# A two-helix minibinder against an HTH cro/C1-type domain-containing protein

Target sequence: MIAFRYMLQQCGLSQDEAATFLETTPNQITAWCGTETKVPWHILDILANLYEQIRETANDTADTLTEELLSYGYDDIKNMPDDFTGFSKLPCRGAKLACVGMTVLLASRPLPDNWKNK

Starting binder: SRKELEDKIERLTGILAIAKHRKDRLQKKVEKEGKKASKEDRDELEGRIALVKAVKAVIKDLKA

In silico complex, binder last:
Amino acid sequence: MIAFRYMLQQCGLSQDEAATFLETTPNQITAWCGTETKVPWHILDILANLYEQIRETANDTADTLTEELLSYGYDDIKNMPDDFTGFSKLPCRGAKLACVGMTVLLASRPLPDNWKNK
Amino acid sequence: SRKELEDKIERLTGILAIAKHRKDRLQKKVEKEGKKASKEDRDELEGRIALVKAVKAVIKDLKA
Repeated sequence: MIAFRYMLQQCGLSQDEAATFLETTPNQITAWCGTETKVPWHILDILANLYEQIRETANDTADTLTEELLSYGYDDIKNMPDDFTGFSKLPCRGAKLACVGMTVLLASRPLPDNWKNK
Repeated sequence: SRKELEDKIERLTGILAIAKHRKDRLQKKVEKEGKKASKEDRDELEGRIALVKAVKAVIKDLKA
């Protein structure tokens, strides 16, 4: 299934990381990336759940950073609470890096016009 | 426009300062705890380090 390779890429998984996460072999991952292979539906469901976890973590991280910027600016960064965790819940480095990339994209979006004047 | 670019760089510089502060706090905790530091904190720190690097890279590209 050609789409399987794209799904792994969206989750940031290398072939070795995918094999570990999906509890299979690198050879099985390569086979599932093949044009004519069928992928079991529960494997696709596991990847969909991982993608949702990555996206949710990225949204929460970007929102937290943006809210802290709007609340503190540069005035009192040292007093900011550190009550957010998210990257530790992701299963491997590739998923964390995919999440980081999404976080930067989300945090780069325009803020309200008066964000500096709060 | 140039003004829009400068505003984006300023916003991301603020985001970087916050992300770096959060990374530095956790890094100090992990260093203080040494071998007793939890896997959760080590894994979280890995992500915070990567985030700081990614924001720095974007700012550098925007300034080029």

All structures and binding outcomes here are predictions from a modelled interface, and none has been measured.

## The nonpolar core and its charged rim

The first variant is I18W/L51V. On the binder's first helix, I18 packs against target L65, E68, L69 and M80; on its second, L51 lies against target F87, V100 and T103. The result is predicted to bind far more loosely than the starting design, with no reliable placement on the target. Tryptophan may crowd one site, or valine underfill the other. The starting sequence remains the working design.

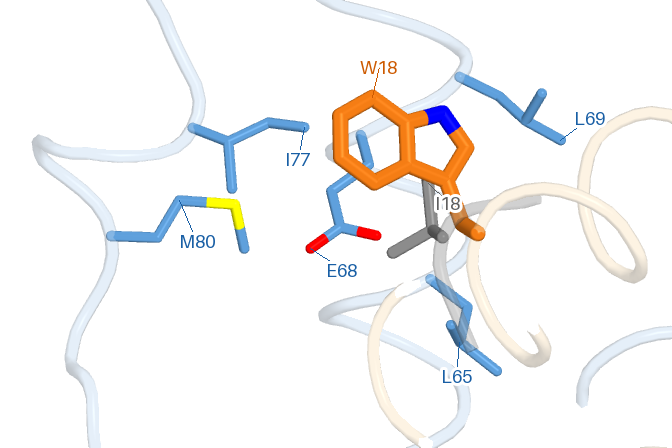
I18W beside target L65, E68, L69, I77 and M80, with the old side chain gray, the new one orange and target residues blue, as in all close-ups. Each close-up shows one of several predicted models, with close polar atoms joined by dashes; the discussion ignores those that don't recur across predictions.

E40D/D43E changes two acids on the second helix, where E40 grazes target S88 and D43 packs against it. Were the binder to adopt both, predicted binding would hardly change, so the working design stays. D40 remains peripheral. The longer E43 reaches target K96 and forms a salt bridge, but binder E46 loses its own to that lysine, so the exchange probably gains nothing.

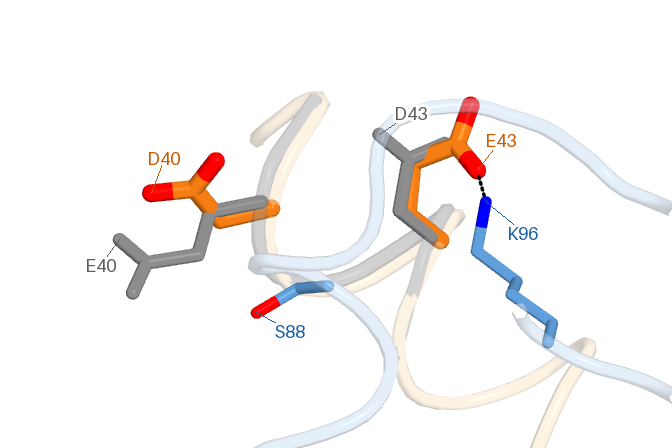
D43E and E40D with target S88 and K96.

D43S/E46V/L51K replaces the aspartate on target S88, the glutamate paired with target R93 and K96, and the leucine on target F87, V100 and T103. Predicted affinity falls steeply, and the variant is dropped. The model finds no convincing complex. Burying a lysine against a largely nonpolar patch would be costly, though the lost acids could contribute.

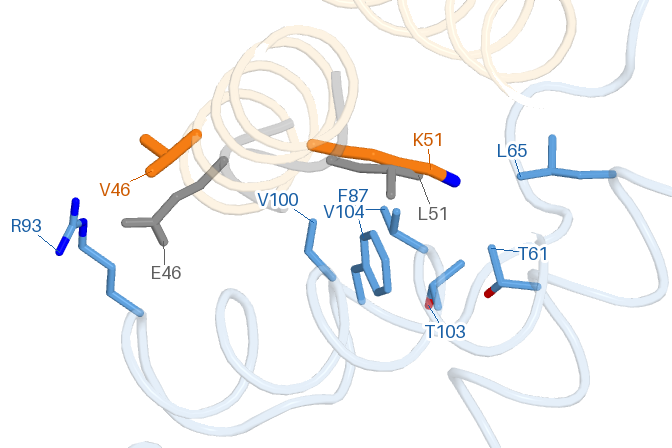
L51K and E46V near target F87, R93, V100, T103 and V104.

E46V/A50Q again removes the salt bridges to target R93 and K96, and enlarges an alanine that only brushes target L97 and V100. The change is computed to be neutral and is not kept. V46 makes little contact, while Q50 packs on both nonpolar residues. Either the salt bridges are worth little or the packing compensates; in both cases, E46V alone seems unlikely to explain the preceding collapse.

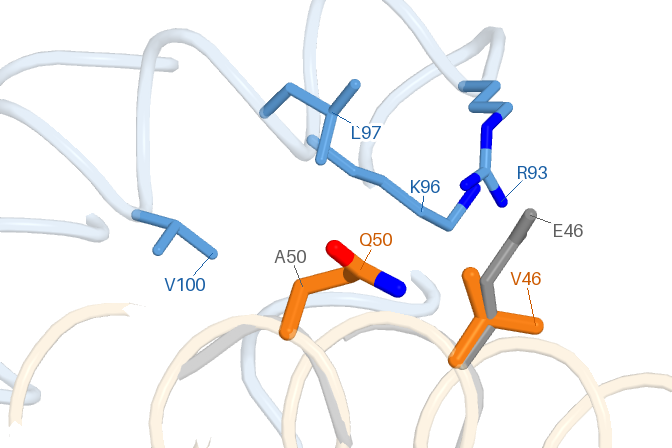
A50Q and E46V with target R93, K96, L97 and V100.

## The target's F87 loop and neighboring helices

Next is A19R/H21M/E44W. Binder A19 just reaches target L65, and H21 packs on target I77 and K78 while hydrogen bonding to the I77 backbone. Binder E44 rests on target T85 and F87 and hydrogen bonds to the backbone of G86, F87 and S88. This variant is predicted to be a far looser binder, has no dependable pose, and is discarded. A carboxylate suits a run of backbone NH groups in a way tryptophan cannot, making E44W a suspect, though not the only one.

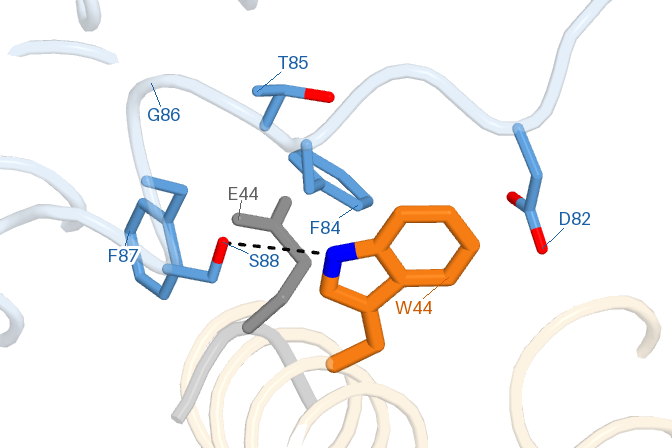
E44W at the target loop containing F84, T85, G86, F87 and S88.

I18F/E44Y/V55F puts aromatics in place of the isoleucine on target L65 and L69, the loop-binding glutamate, and a valine at the fringe of target V104. Taking these on would bring a large predicted loss of binding, so the working design stands. Again no trustworthy complex emerges. Crowding and the missing carboxylate are both plausible causes.

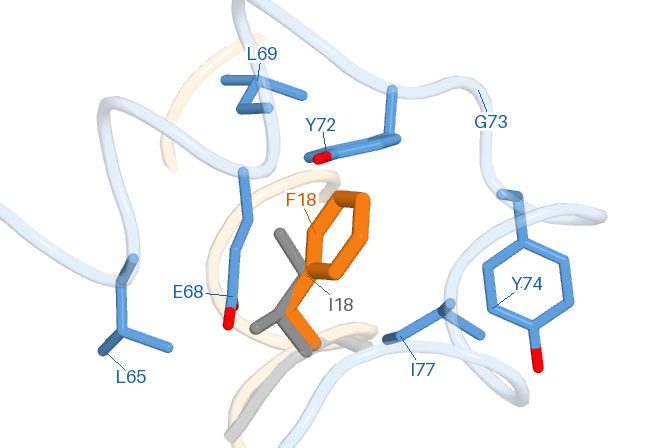
I18F near target L65, E68, L69, Y74 and I77.

L12F/V58F enlarges a leucine packed on target S108 and a valine that scarcely meets target V104. Predicted affinity improves, and this becomes the working design. F12 covers target A107 as well as S108, and F58 packs properly on V104. Binder R11 also gains a hydrogen bond to the target's R109 backbone, although binder I15 loses contact with target L69. The rings probably fill spare room along this target helix, but their contributions cannot be separated.

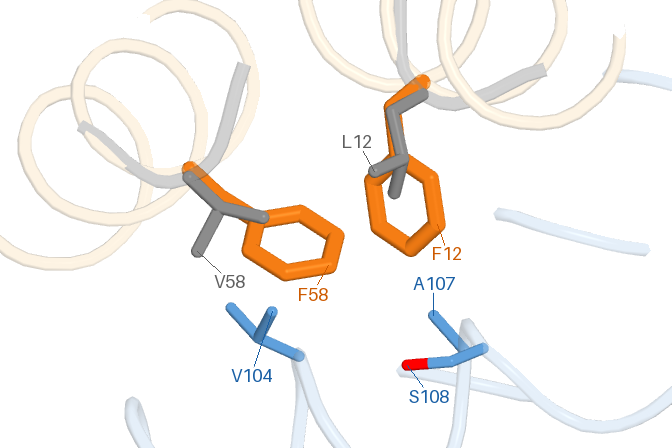
L12F and V58F against target V104, A107 and S108.

E44L/A54M exchanges the glutamate holding the target's G86–S88 backbone and an alanine lying lightly against target V100 and V104. The pair is computed to be strongly destabilizing for binding and is set aside. M54 does pack on both valines, and binder D43 gains a salt bridge to target K96. But L44 keeps only target T85, and binder R48 slips off target F87. Added packing apparently cannot pay for the lost backbone hydrogen bonds.

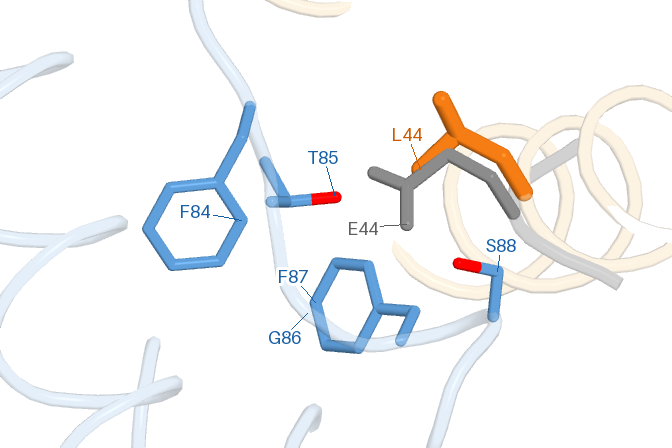
E44L with target F84, T85, G86, F87 and S88.

In R22H/A50P, the arginine being replaced forms salt bridges with target E68 and D82, and the alanine skims target L97 and V100. The resulting binder is predicted to be tighter, and both mutations carry forward. H22 hydrogen bonds to E68, and P50 packs on L97 and V100. Proline usually strains a helix, but here its ring may supply compact nonpolar surface. Since Q50 made similar contacts without a net gain and salt bridges are surrendered here, the contacts do not fully explain the improvement.

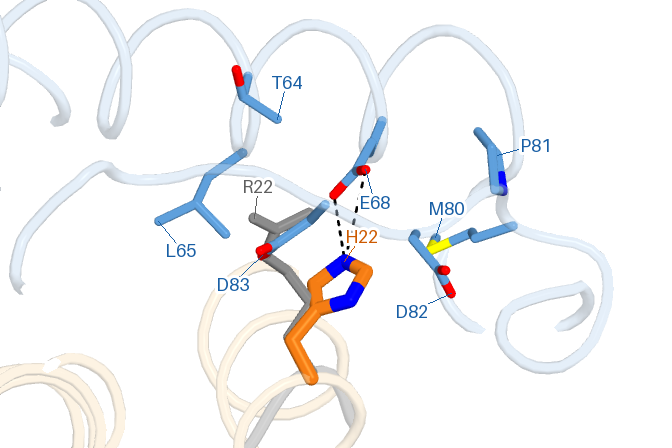
R22H near target L65, E68, M80 and D82.

## The first helix, from target W115 to I77

R11W/I18N/E44G alters widely spaced contacts. Binder R11 packs on target L69, S108, L111 and W115 and hydrogen bonds to the A107 and R109 backbone. Binder I18 sits among target L65, E68, L69, I77 and M80, and E44 holds the loop. With these mutations, predicted binding would be far weaker, so they are not kept. W11 spreads onto target T66 and L70 but loses the R109 bond. N18 bonds to the L65 backbone yet packs only on I77, and G44 hardly reaches the loop. Stripping two central sites probably outweighs anything the tryptophan adds.

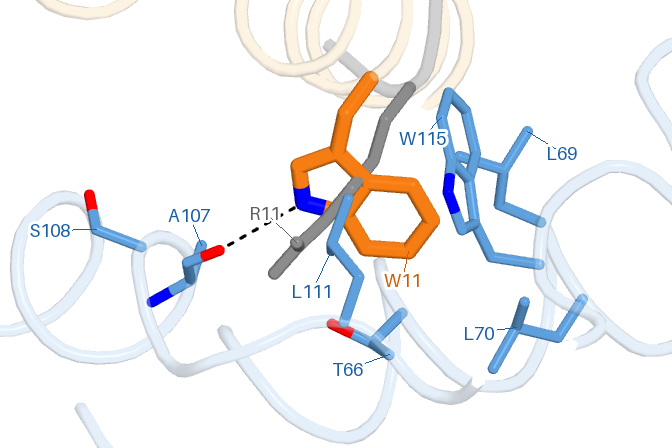
R11W among target T66, L69, L70, A107, L111 and W115.

R11Q/F12L/H21F replaces that same arginine, restores leucine where F12 covers target A107 and S108, and changes a histidine now touching only target I77. Predicted affinity rises, giving a new working design. Q11 keeps both backbone hydrogen bonds and the packing on target L111 and W115, while L12 touches only S108. F21 extends across target I77, K78 and M80, and binder K8 gains a bond to the S108 backbone. Glutamine may do the essential job with a shorter, uncharged side chain while the ring adds burial. Evidently F12 is dispensable in this setting.

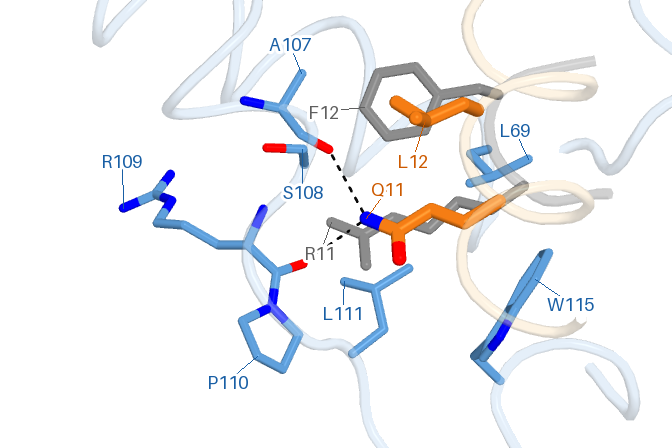
R11Q and F12L with target A107, S108, R109, L111 and W115.

Q11R/I15V brings arginine back in place of the glutamine on the target's A107 and R109 backbone, and shortens an isoleucine packed on target L65 and L69. The computed effect on binding is destabilizing, and the working design is unchanged. R11 adds a bond to the S108 backbone but no longer packs on L111 or W115, and V15 loses L69. Binder D7 also gives up its salt bridge to target K116, and binder K8 its bond to S108. Poorer packing is a likely cause, though either mutation could be responsible.

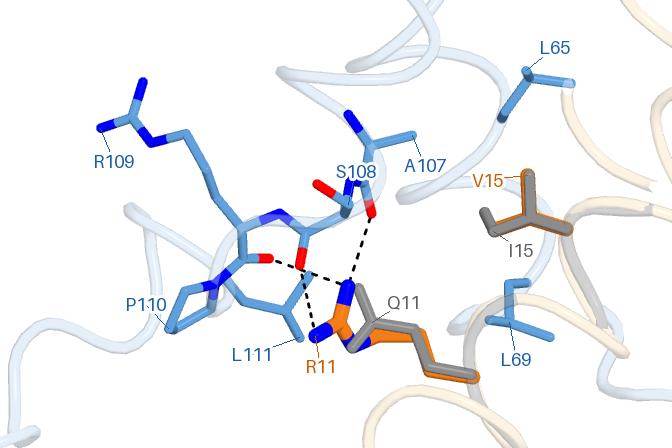
Q11R and I15V near target L65, L69, A107, S108, R109 and L111.

A19F/F21M adds a ring where alanine barely meets target L65 and removes the one on target I77, K78 and M80. This binder is predicted to be about as tight as the working design, which stays. F19 packs on target L65 and F84, whereas M21 keeps only I77, and binder R25 loses its salt bridge to target D82. Gains and losses may simply cancel.

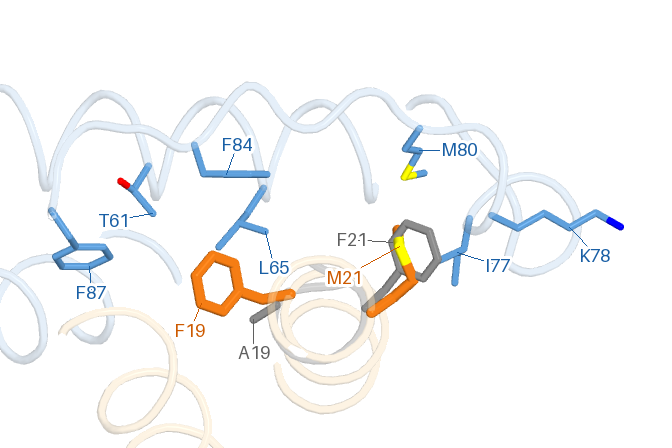
F21M and A19F with target L65, I77, K78, M80 and F84.

## The target's loops on either side of the core

E44I/P50V substitutes branched side chains for the glutamate on the target's G86–S88 backbone and the proline on target L97 and V100. Adopting them would sharply reduce predicted binding, so neither is retained. V50 preserves the proline's contacts, but I44 touches only target T85, and binder R48 again leaves target F87. The resemblance to the E44L variant points toward the missing carboxylate.

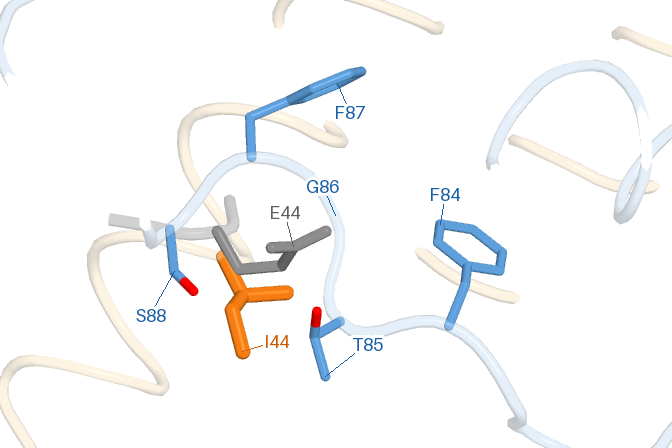
E44I with target F84, T85, G86, F87 and S88.

F21Y/E40K adds a hydroxyl to the ring on target I77, K78 and M80, and reverses a charge at the margin of target S88. Predicted affinity is essentially retained, and the working design stays as it is. Y21 keeps I77 and K78 but not M80, and binder R25 loses its bond to the M80 backbone. K40 only grazes target T85 and S88, which probably explains why its charge matters so little.

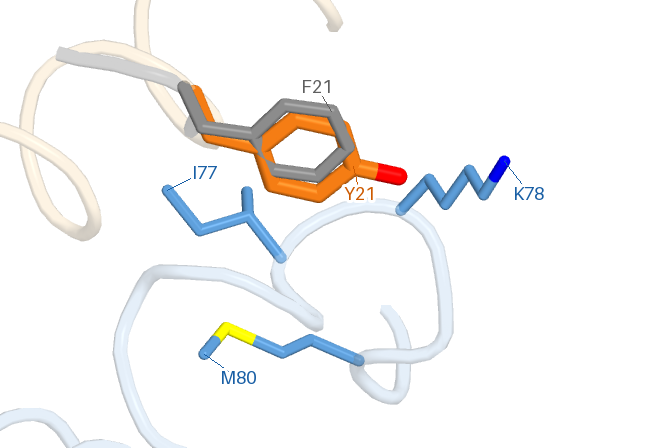
F21Y with target I77, K78 and M80.

Q11F/D43E/R48Y changes the glutamine bonded to the target's A107 and R109 backbone, the aspartate on target S88, and an arginine with several roles. Binder R48 forms a salt bridge with target D82, hydrogen bonds to the F84 backbone and packs on F84 and F87. The set is computed to weaken binding and is dropped. F11 packs on target T66, L69, L111 and W115, E43 reaches target K96, and Y48 keeps only F87. D43E was tolerated earlier, so the polar contacts lost at positions 11 and 48 are the likelier cost.

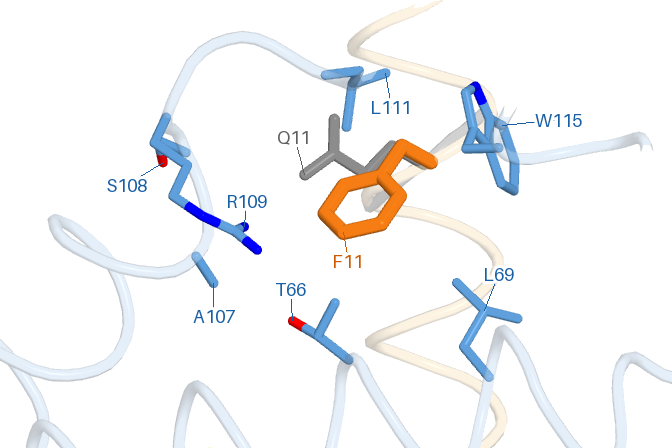
Q11F among target T66, L69, A107, R109, L111 and W115.

A19Q/E46D/R48N replaces the alanine near target L65, the glutamate paired with target K96, and the arginine on target D82, F84 and F87. The variant is predicted to bind far more loosely, with no credible pose, and is discarded. Position 46 has tolerated valine and position 19 phenylalanine, so suspicion falls first on N48, which is uncharged and probably too short to do the arginine's work. A polar residue beside L65 could also hurt.

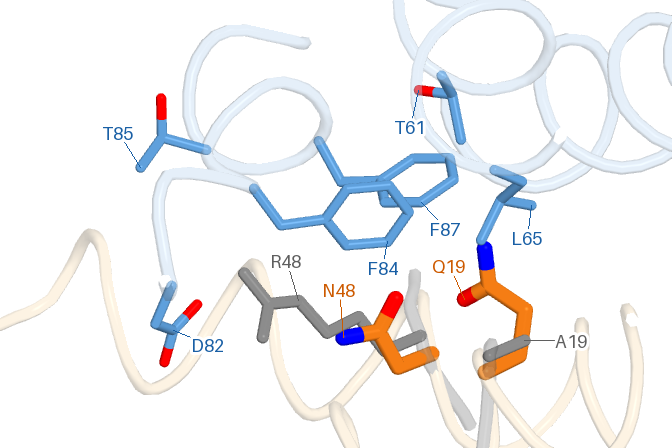
R48N and A19Q, laid onto the earlier design's pose, near target L65, D82, F84, T85 and F87.

## What this target wants from a binder

The best design carries R11Q/H21F/R22H/A50P/V58F. It has a confidently modelled interface and is predicted to bind far better than the start.

Final binder: SRKELEDKIEQLTGILAIAKFHKDRLQKKVEKEGKKASKEDRDELEGRIPLVKAVKAFIKDLKA

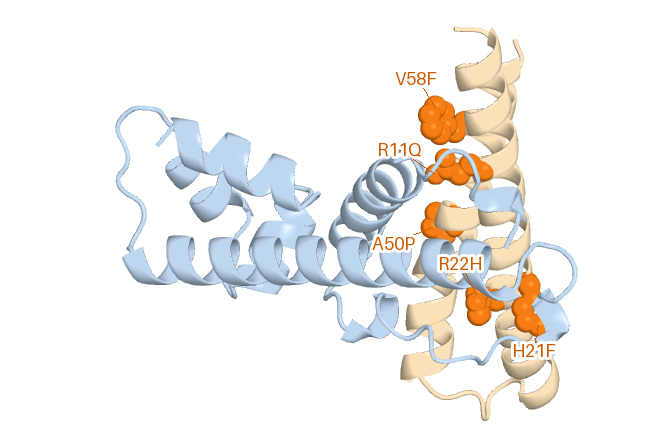
The whole final complex, with the target pale blue, the binder pale orange and side chains that differ from the start as orange spheres.

Because mutations always came in groups, preferences at single positions are inferences. The predictions favor an aliphatic core, with binder I15 and I18 on target L65 and L69, and binder L51 on target F84, F87, V100 and T103. Around it, they favor nonpolar rings where there is room: binder F21 on target I77, K78 and M80, P50 on L97 and V100, and F58 on V104.

The target's loops appear to need polar partners. The predictions most consistently favor glutamate at binder position 44 for the target's G86–S88 backbone, along with arginine at 48 for D82 and F84, and glutamine at 11 for the A107 and R109 backbone. Histidine at 22 supplies a hydrogen bond to target E68, while binder positions 12, 40, 43 and 46 look more forgiving.

The changes to avoid, on these predictions, are aromatic or polar replacements for I18, a smaller or charged residue at 51, and above all trading the hydrogen bonds of E44 or R48 for extra nonpolar bulk.